# Redesigning a minibinder for a bacterial methylated-DNA--[protein]-cysteine S-methyltransferase

Target methyltransferase: MSPALYEAGYSSTSRVYERAHEQLGMTPATYARGGAGIGIAYVTVPTSLGRLVVAASERGVCRVALGDNAAALKADLLAEFPAARVVQDKSGKLHGWVTAILAYLDGREPDLDLPLDIRATAFQRRVWQELQKIPFGQTRTYTEVARRIGQPTAVRAVARACAMNPAALVIPCHRVVRENGDLGGYRWGIERKRSLLTKENGDMQKLGNRRSSG

Starting minibinder: SAEIERKLRNVLAEIFPLFSQLESLMSELRNTGDPGQRAFLREMIEDTAAQIEKAFDRYEAYKEERRRQ

Computed backbone of the complex, before any changes:
Amino acid sequence: MSPALYEAGYSSTSRVYERAHEQLGMTPATYARGGAGIGIAYVTVPTSLGRLVVAASERGVCRVALGDNAAALKADLLAEFPAARVVQDKSGKLHGWVTAILAYLDGREPDLDLPLDIRATAFQRRVWQELQKIPFGQTRTYTEVARRIGQPTAVRAVARACAMNPAALVIPCHRVVRENGDLGGYRWGIERKRSLLTKENGDMQKLGNRRSSG
Amino acid sequence: SAEIERKLRNVLAEIFPLFSQLESLMSELRNTGDPGQRAFLREMIEDTAAQIEKAFDRYEAYKEERRRQ
């Protein structure tokens, strides 16, 4: 009997899969994840924050993830898109986007404006679109984001949507913090969030050469 | 009615991304050793499953409403 099975899914995930069978007549993987017939290319590269995977369809970037293990990052990608044809990019078609992300991480380019093709609830889309408006080197609070999407009481739901972000850096959820300055959480690890914020603050000071004035 | 059919489609459009996200989170949990990150991922998994349950509740209610018409 596997402890991981009991930990990961017995109480909550088993129930939702049972309901999927009961109410939809089949598993979600076979019914319509929207991945059937979609080609996804990916590449994994080393960075100062560990391994980076960038995955994209013909329509745009569908995942940017950070981790310590390239095989694990691939496994996570396959789990998200079980019906898609996922292949490693050997032709170099993702080169431009990977180069842009690496330049951003190195502090050479403050803006990261890549096309996205992500699967989201309507609420997640509203939150993630608002996050993309946060300028390099700045932060917002979860409360401020909730206000800006017109749902000022949905602060916890905003935090959960930020944590669910599939495209690190391109959707800059690392720029959202608590009102007291606490970082909150980060899907790719709180230490990576701290590193990103520290570097952006340092790079902004270098890029934003203000003259002294009286 | 056309309104009920649209509501059913909208709930399905909500449910499917959540299942994809749930499966990715479960994979991430299996691949993460750090206790703090594991606790964070478990909370995200529980939250995602709860959202799916609520969406299924709405789906069932709309199907029942449709049958009464």
């Amino acid at each position: 009997m596997s402890p991981a099975l009991y930990e990961a899914g017995y109480s909550s995930t088993s129930r939702v899969y049972e309901r999927a069978h009961e109410q939809l007549g089949m598993t979600p993987a076979t019914y319509a994840r929207g991945g059937a017939g979609i080609g996804i290319a990916y590449v994994t590269v080393p960075t100062s924050l560990g391994r980076l995977v960038v995955a994209a369809s013909e329509r745009g970037v569908c995942r940017v993830a950070l981790g310590d293990n390239a095989a694990a990052l691939k496994a996570d990608l396959l789990a998200e898109f079980p019906a898609a044809r996922v292949v490693q990019d050997k032709s170099g078609k993702l080169h431009g986007w990977v180069t842009a992300i690496l330049a951003y991480l190195d502090g050479r380019e403050p803006d990261l404006d890549l096309p996205l093709d992500i699967r989201a609830t309507a609420f997640q889309r509203r939150v993630w679109q608002e996050l993309q408006k946060i300028p390099f080197g700045q932060t917002r609070t979860y409360t401020e984001v909730a206000r800006r999407i017109g749902q000022p009481t949905a602060v916890r739901a905003v935090a959960r949507a930020c944590a669910m972000n599939p495209a690190a850096l391109v959707i800059p959820c690392h720029r959202v913090v608590r009102e007291n300055g606490d970082l909150g959480g980060y899907r790719w690890g709180i230490e990576r969030k701290r590193s990103l914020l520290t570097k952006e603050n340092g790079d902004m000071q270098k890029l934003g050469n203000r003259r002294s004035s009286g | 009615s056309a309104e009920i059919e649209r509501k059913l489609r909208n709930v399905l459009a909500e449910i499917f991304p959540l299942f994809s996200q749930l499966e990715s989170l479960m994979s991430e949990l299996r691949n993460t050793g750090d206790p703090g990150q594991r606790a964070f991922l478990r909370e995200m998994i529980e939250d995602t499953a709860a959202q799916i349950e609520k969406a299924f509740d709405r789906y069932e209610a709309y199907k029942e409403e449709r049958r009464r018409q």

None of these binders was made or assayed; all structures and binding outcomes are predictions.

## Round 1

Q21Y, L22T, S27V and E28D alter the binder's first helix. Q21 hydrogen-bonds to target R119 and Q124, L22 rests against target T13 and Y17, S27 hydrogen-bonds to target D76, and E28 forms salt bridges with target R63 and R187.

The combination is strongly disfavored by the calculation. No reliable binding geometry emerges, perhaps because so many polar contacts are disturbed together.

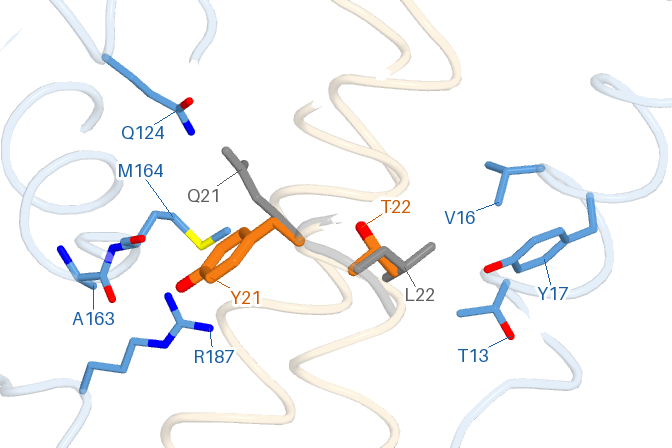
Q21Y and L22T overlaid on the earlier pose near target Y17 and Q124, with old side chains gray, new ones orange and target residues blue. The close-ups each come from a single predicted structure, whose polar contacts are dashed; the text goes by what most predictions agree on, which may be fewer bonds.

## Round 2

The replacements are F16R, S24L, E53S and F56Y. F16 touches target Y31, S24 hydrogen-bonds to target R63 and R187, E53 pairs with target R15 and R19, and F56 lies along target R19, A20, Q23 and L24.

This variant is less likely to bind, by the model, and its placement is uncertain. Lost hydrogen bonds and charge pairing may both contribute.

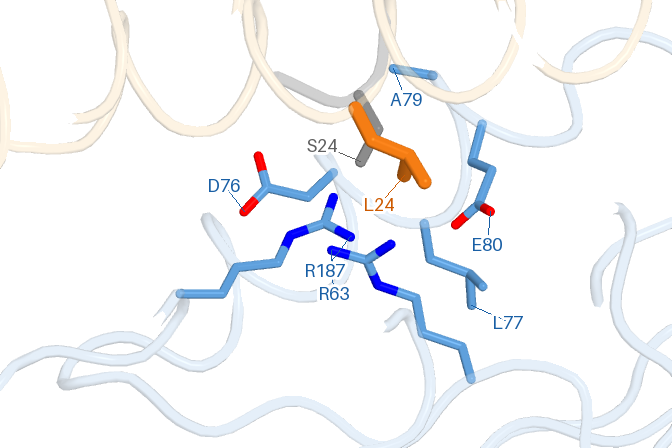
S24L overlaid on the earlier pose, beside target R63, E80 and R187.

## Round 3

E28V removes the carboxylate bridging target R63 and R187, while A49V enlarges a second-helix residue touching target S12.

The pair is expected to reduce affinity sharply. Without a dependable structure, lost salt bridges and crowding both remain possible causes.

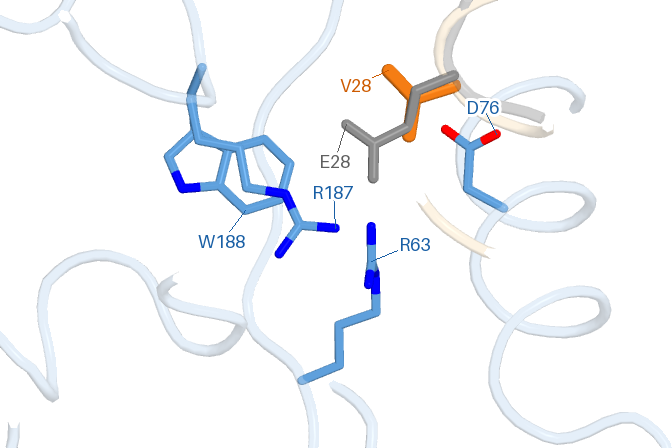
E28V overlaid on the earlier pose, near target R63, D76 and R187.

## Round 4

S24H replaces the serine that hydrogen-bonds to target R63 and R187 and touches target E80.

The calculation strongly disfavors it and cannot settle on a pose. A ring probably fits poorly where a small hydroxyl meets the arginines.

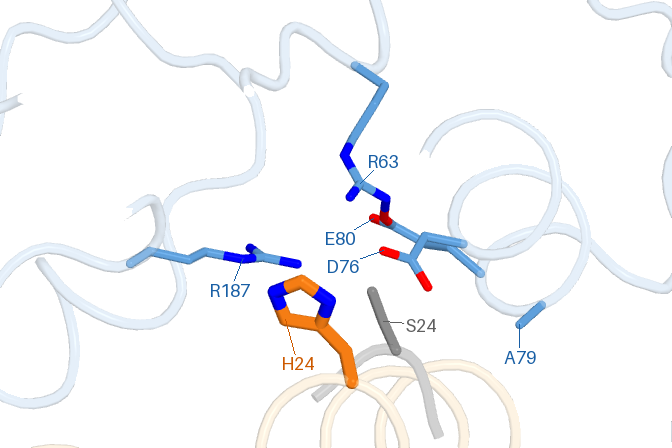
S24H among target R63, E80 and R187.

## Round 5

This round combines E23R, S27L, F56H and D57E. E23 and S27 hydrogen-bond to target Y17 and D76 respectively, F56 covers the target helix around A20, and D57 pairs with target R19.

By the model, binding becomes much less likely. No trustworthy complex results, and the penalty cannot be assigned to one replacement.

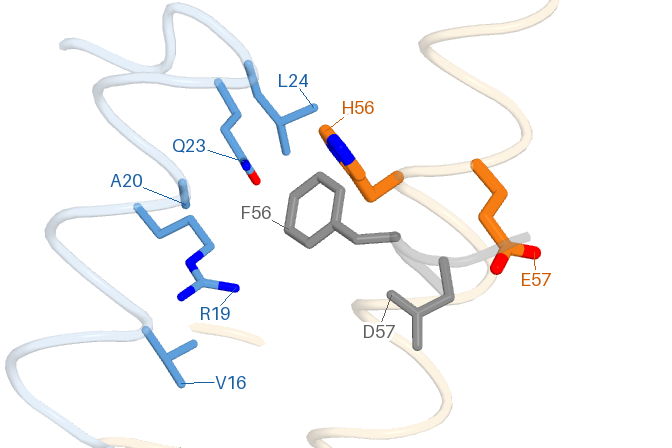
F56H and D57E beside target R19, A20, Q23 and L24.

## Round 6

F40I changes a second-helix ring that rests on target A163, G185 and Y186.

A large reduction in affinity is expected, with no well-defined pose. Branched isoleucine may be unable to cover this helix-and-loop surface as a flat ring does.

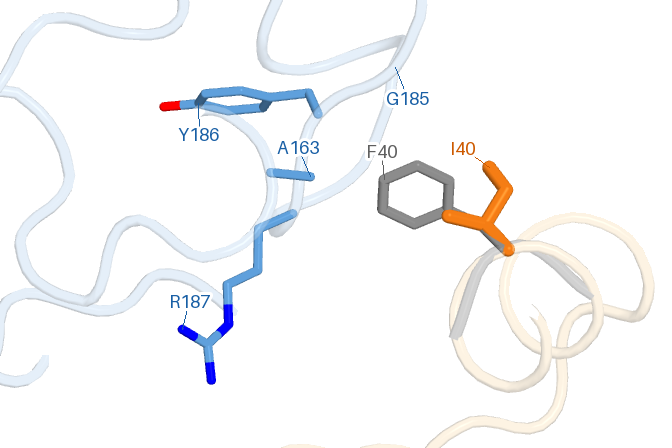
F40I overlaid on the earlier pose, near target A163, G185 and Y186.

## Round 7

L18I moves the branch point of a first-helix side chain touching target T121.

The calculation disfavors it. I18 still reaches that threonine, but binder E14, P17 and L22 lose contact with target T121, A120 and T13 respectively. Branching nearer the backbone may unsettle neighboring packing.

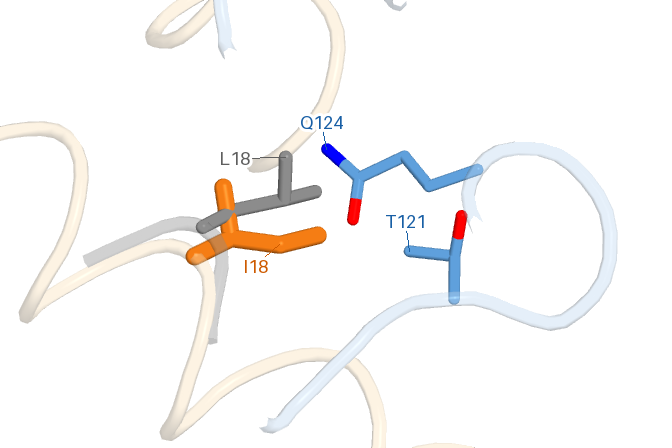
L18I beside target T121 and Q124.

## Round 8

F19M replaces a first-helix ring nestled against target V16, Y17 and A20.

The variant is far less likely to bind, by the model, and cannot be placed reliably. Methionine is also hydrophobic, so the ring's shape and rigidity probably matter.

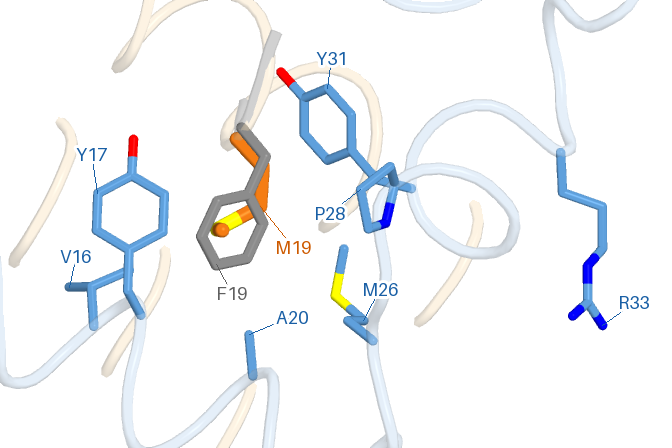
F19M near target V16, Y17 and A20.

## Round 9

Q37E turns a second-helix amide, hydrogen-bonded to the backbone of target R187, into a carboxylate.

This is expected to reduce affinity greatly. No clear pose survives, plausibly because glutamate cannot donate a hydrogen bond as glutamine can.

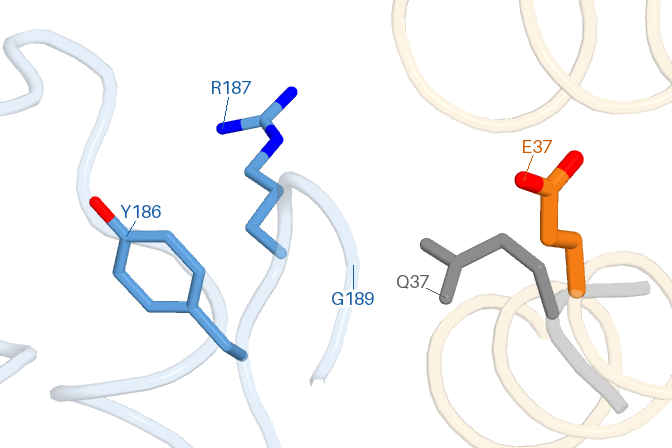
Q37E overlaid on the earlier pose, beside target Y186 and R187.

## Round 10

L8I, E23F, E28Q and E53L arrive together. L8 has no stable target contact, E23 hydrogen-bonds to target Y17, E28 pairs with target R63 and R187, and E53 with target R15 and R19.

The set is disfavored by the calculation, and its geometry is unresolved. Removing acids from both arginine patches at once may be costly.

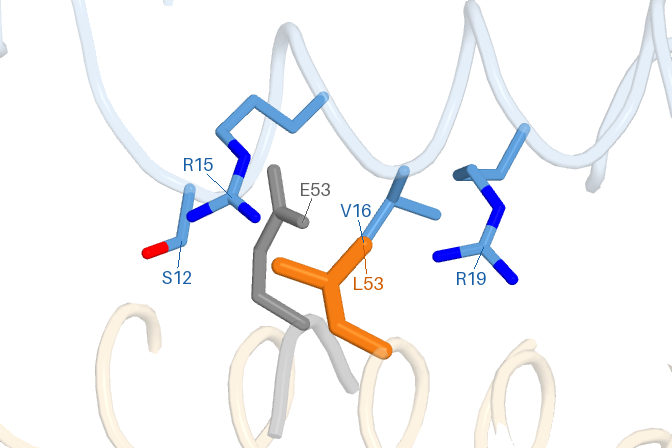
E53L near target R15, V16 and R19.

## Round 11

E28W and Y59W put tryptophans in place of the acid facing target R63 and R187 and the tyrosine touching target L24.

The model rates binding less likely. In a shifted pose, W28 meets target A163, M164 and R187, and W59 meets target Q23 and L24. This packing apparently fails to offset the lost salt bridges and lost contacts with target A120 and T121.

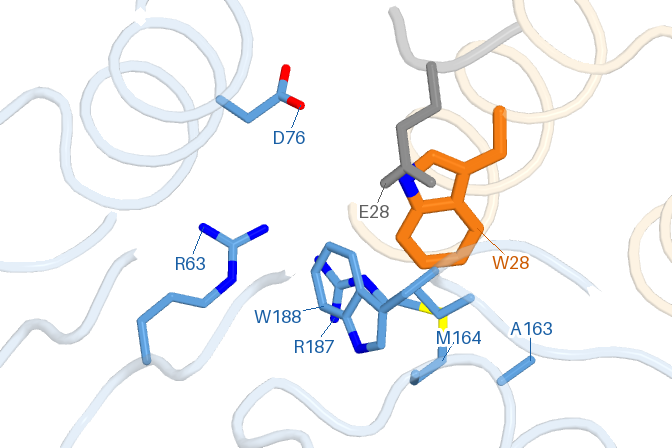
E28W with target R63, A163, M164 and R187.

## Round 12

P17W enlarges a first-helix residue that touches target A120.

Predicted affinity is about unchanged, so the incumbent stays. W17 contacts target R119 and A120 and hydrogen-bonds to target Q124. Binder Q21 trades that same partner for target E80 and R187, and binder L18 leaves target T121, so gains and losses may cancel.

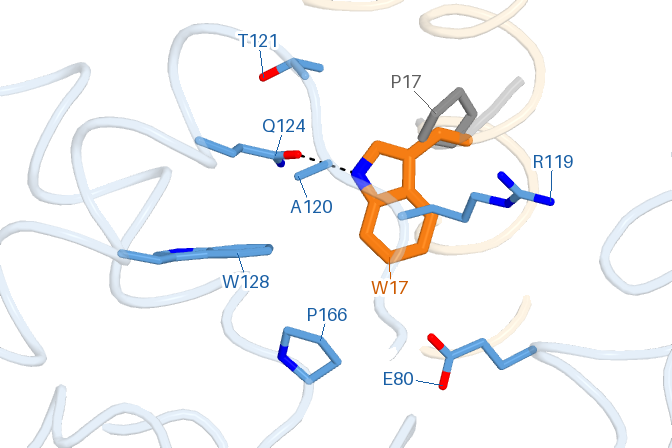
P17W beside target R119, A120 and Q124.

## Round 13

S27H replaces the first-helix serine hydrogen-bonded to target D76.

It is expected to reduce affinity and yields no convincing pose. Histidine may be too large to reproduce the hydroxyl's close contact.

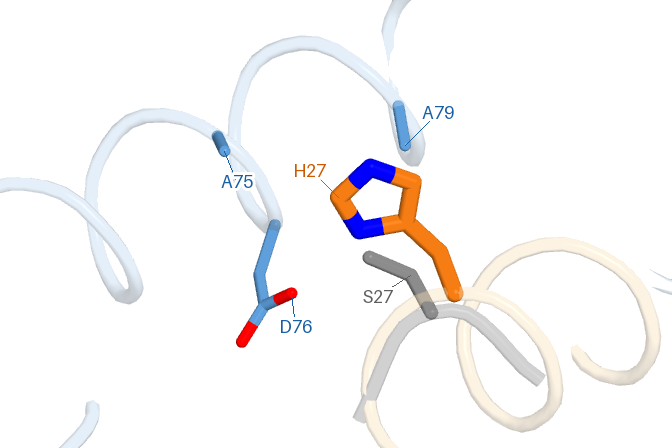
S27H near target A75, D76 and A79.

## Round 14

The replacements are L18E, F40T, E53L and K63Y. L18 touches target T121, F40 covers target A163, G185 and Y186, E53 pairs with target R15 and R19, and K63 only grazes target Q23.

The calculation disfavors the set. The binder shifts: E18 hydrogen-bonds to the backbone of target A122, T40 moves to target T153 and A154, and Y63 finds no lasting partner. L53 keeps packing against target R15 and V16 but forms no salt bridges, which may be part of the cost.

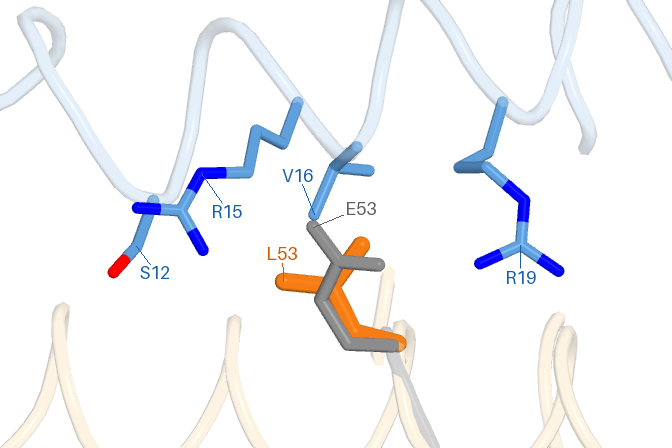
E53L near target R15, V16 and R19, with the old binder overlaid on the new pose.

## Round 15

E53D shortens the second-helix acid that pairs with target R15 and R19 and touches target V16.

This is expected to enhance affinity, and the variant becomes the incumbent. D53 keeps the salt bridges but releases the valine, while binder A49 gains target T13, and binder Y59 and E60 gain target Q23. Holding the charge on a shorter side chain may let the helices settle closer.

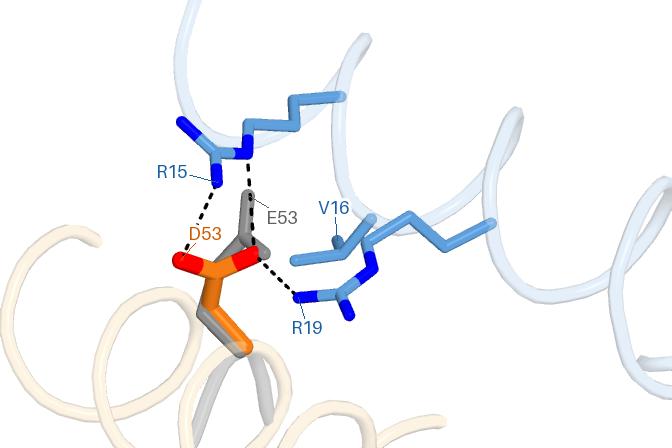
E53D beside target R15, V16 and R19.

## Round 16

E23F and M26Q are added to the D53 incumbent. E23 hydrogen-bonds to target Y17, and M26 lies against target A4, L5 and Y17.

The pair is favored by the calculation and carried forward. F23 packs against target Y17 and P28, while Q26 now supplies a hydrogen bond to that tyrosine. This exchange of polar and packing roles may help, though neither replacement is tested alone.

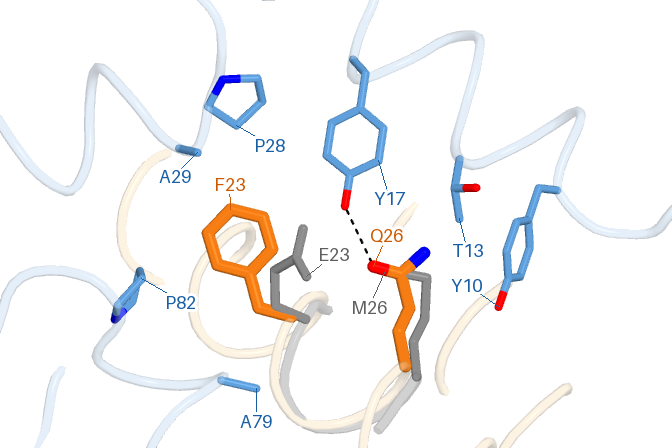
E23F and M26Q around target Y17 and P28.

## Round 17

A13S, P17I, F23E and E28Q all lie in the first helix. A13 has no persistent partner, P17 touches target R119 and A120, and F23 touches target Y17 and P28. E28 pairs with target R63 and R187 but sits near the like-charged target D76.

The variant is more likely to bind, by the model, and becomes the incumbent. S13 remains unengaged, I17 touches target A120, and the restored E23 hydrogen-bonds to target Y17. Q28 hydrogen-bonds to the side chain and backbone of target R187.

Relieving charge repulsion and removing a helix-straining proline are plausible benefits. However, E28Q also belongs to the disfavored set in round 10, so it cannot take the credit alone.

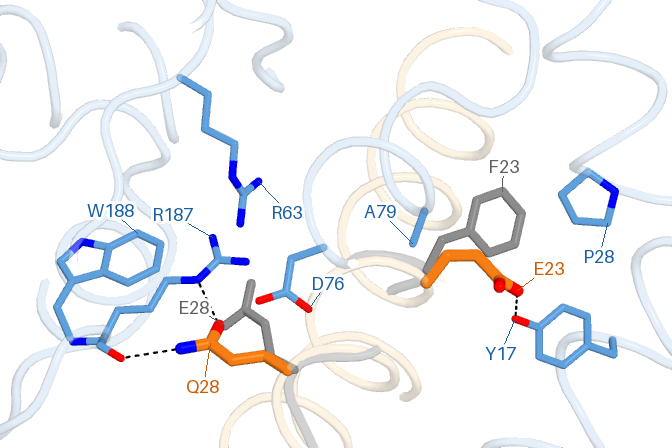
E28Q and F23E with target Y17, R63, D76 and R187.

## Round 18

S20Y replaces a first-helix serine hydrogen-bonded to target R119.

The calculation shows no clear preference, and the incumbent stays. Y20 hydrogen-bonds to the backbone of target G34 and rests on target P82 and R119, perhaps just compensating for the lost bond.

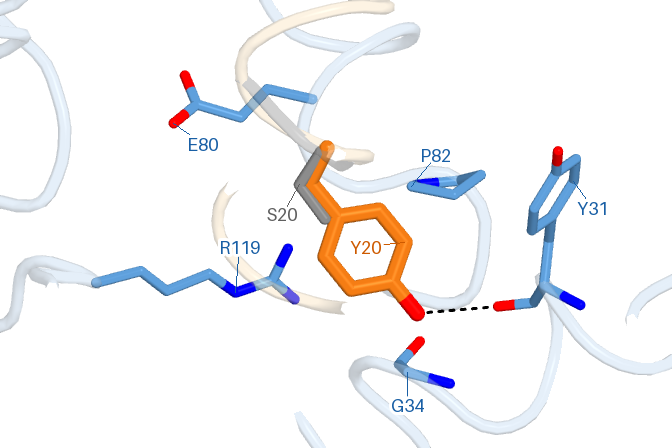
S20Y near target G34, P82 and R119.

## The resulting design and its lessons

The best design comes from round 17 and differs from the start by A13S, P17I, M26Q, E28Q and E53D. By the model, it is far more likely to bind than the starting minibinder, and its interface is predicted with confidence.

Final sequence: SAEIERKLRNVLSEIFILFSQLESLQSQLRNTGDPGQRAFLREMIEDTAAQIDKAFDRYEAYKEERRRQ

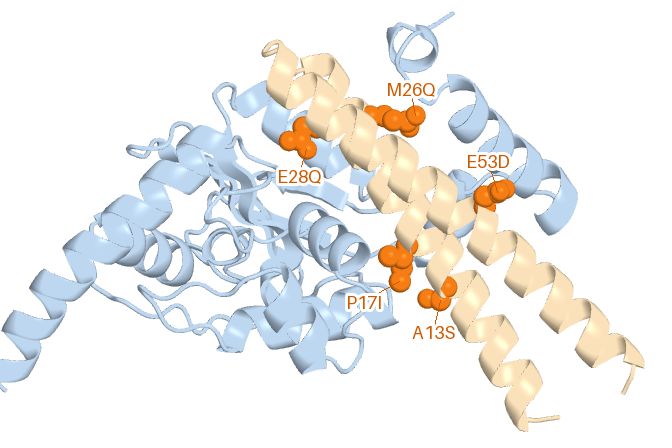
The final complex, with the target pale blue, the binder pale orange and side chains that differ from the start as orange spheres.

The predictions favor aromatic rings at binder position 19, against target V16, Y17 and A20, and at position 40, against target A163, G185 and Y186. They prefer leucine to isoleucine at 18, small hydroxyls at 24 and 27, and an amide at 37 facing the target backbone. Binder F16 and F56 add packing around target L24, though neither is varied alone.

Target R15 and R19 are best met by acids, with aspartate preferred to glutamate at binder position 53. Isoleucine at 17 and glutamines at 26 and 28 are favored too, on the evidence of combinations only.

The calculations argue against histidine at binder position 24 or 27, methionine at 19, isoleucine at 40 and a negative charge at 37. Large aromatics at 17 or 20 make new contacts without a predicted gain.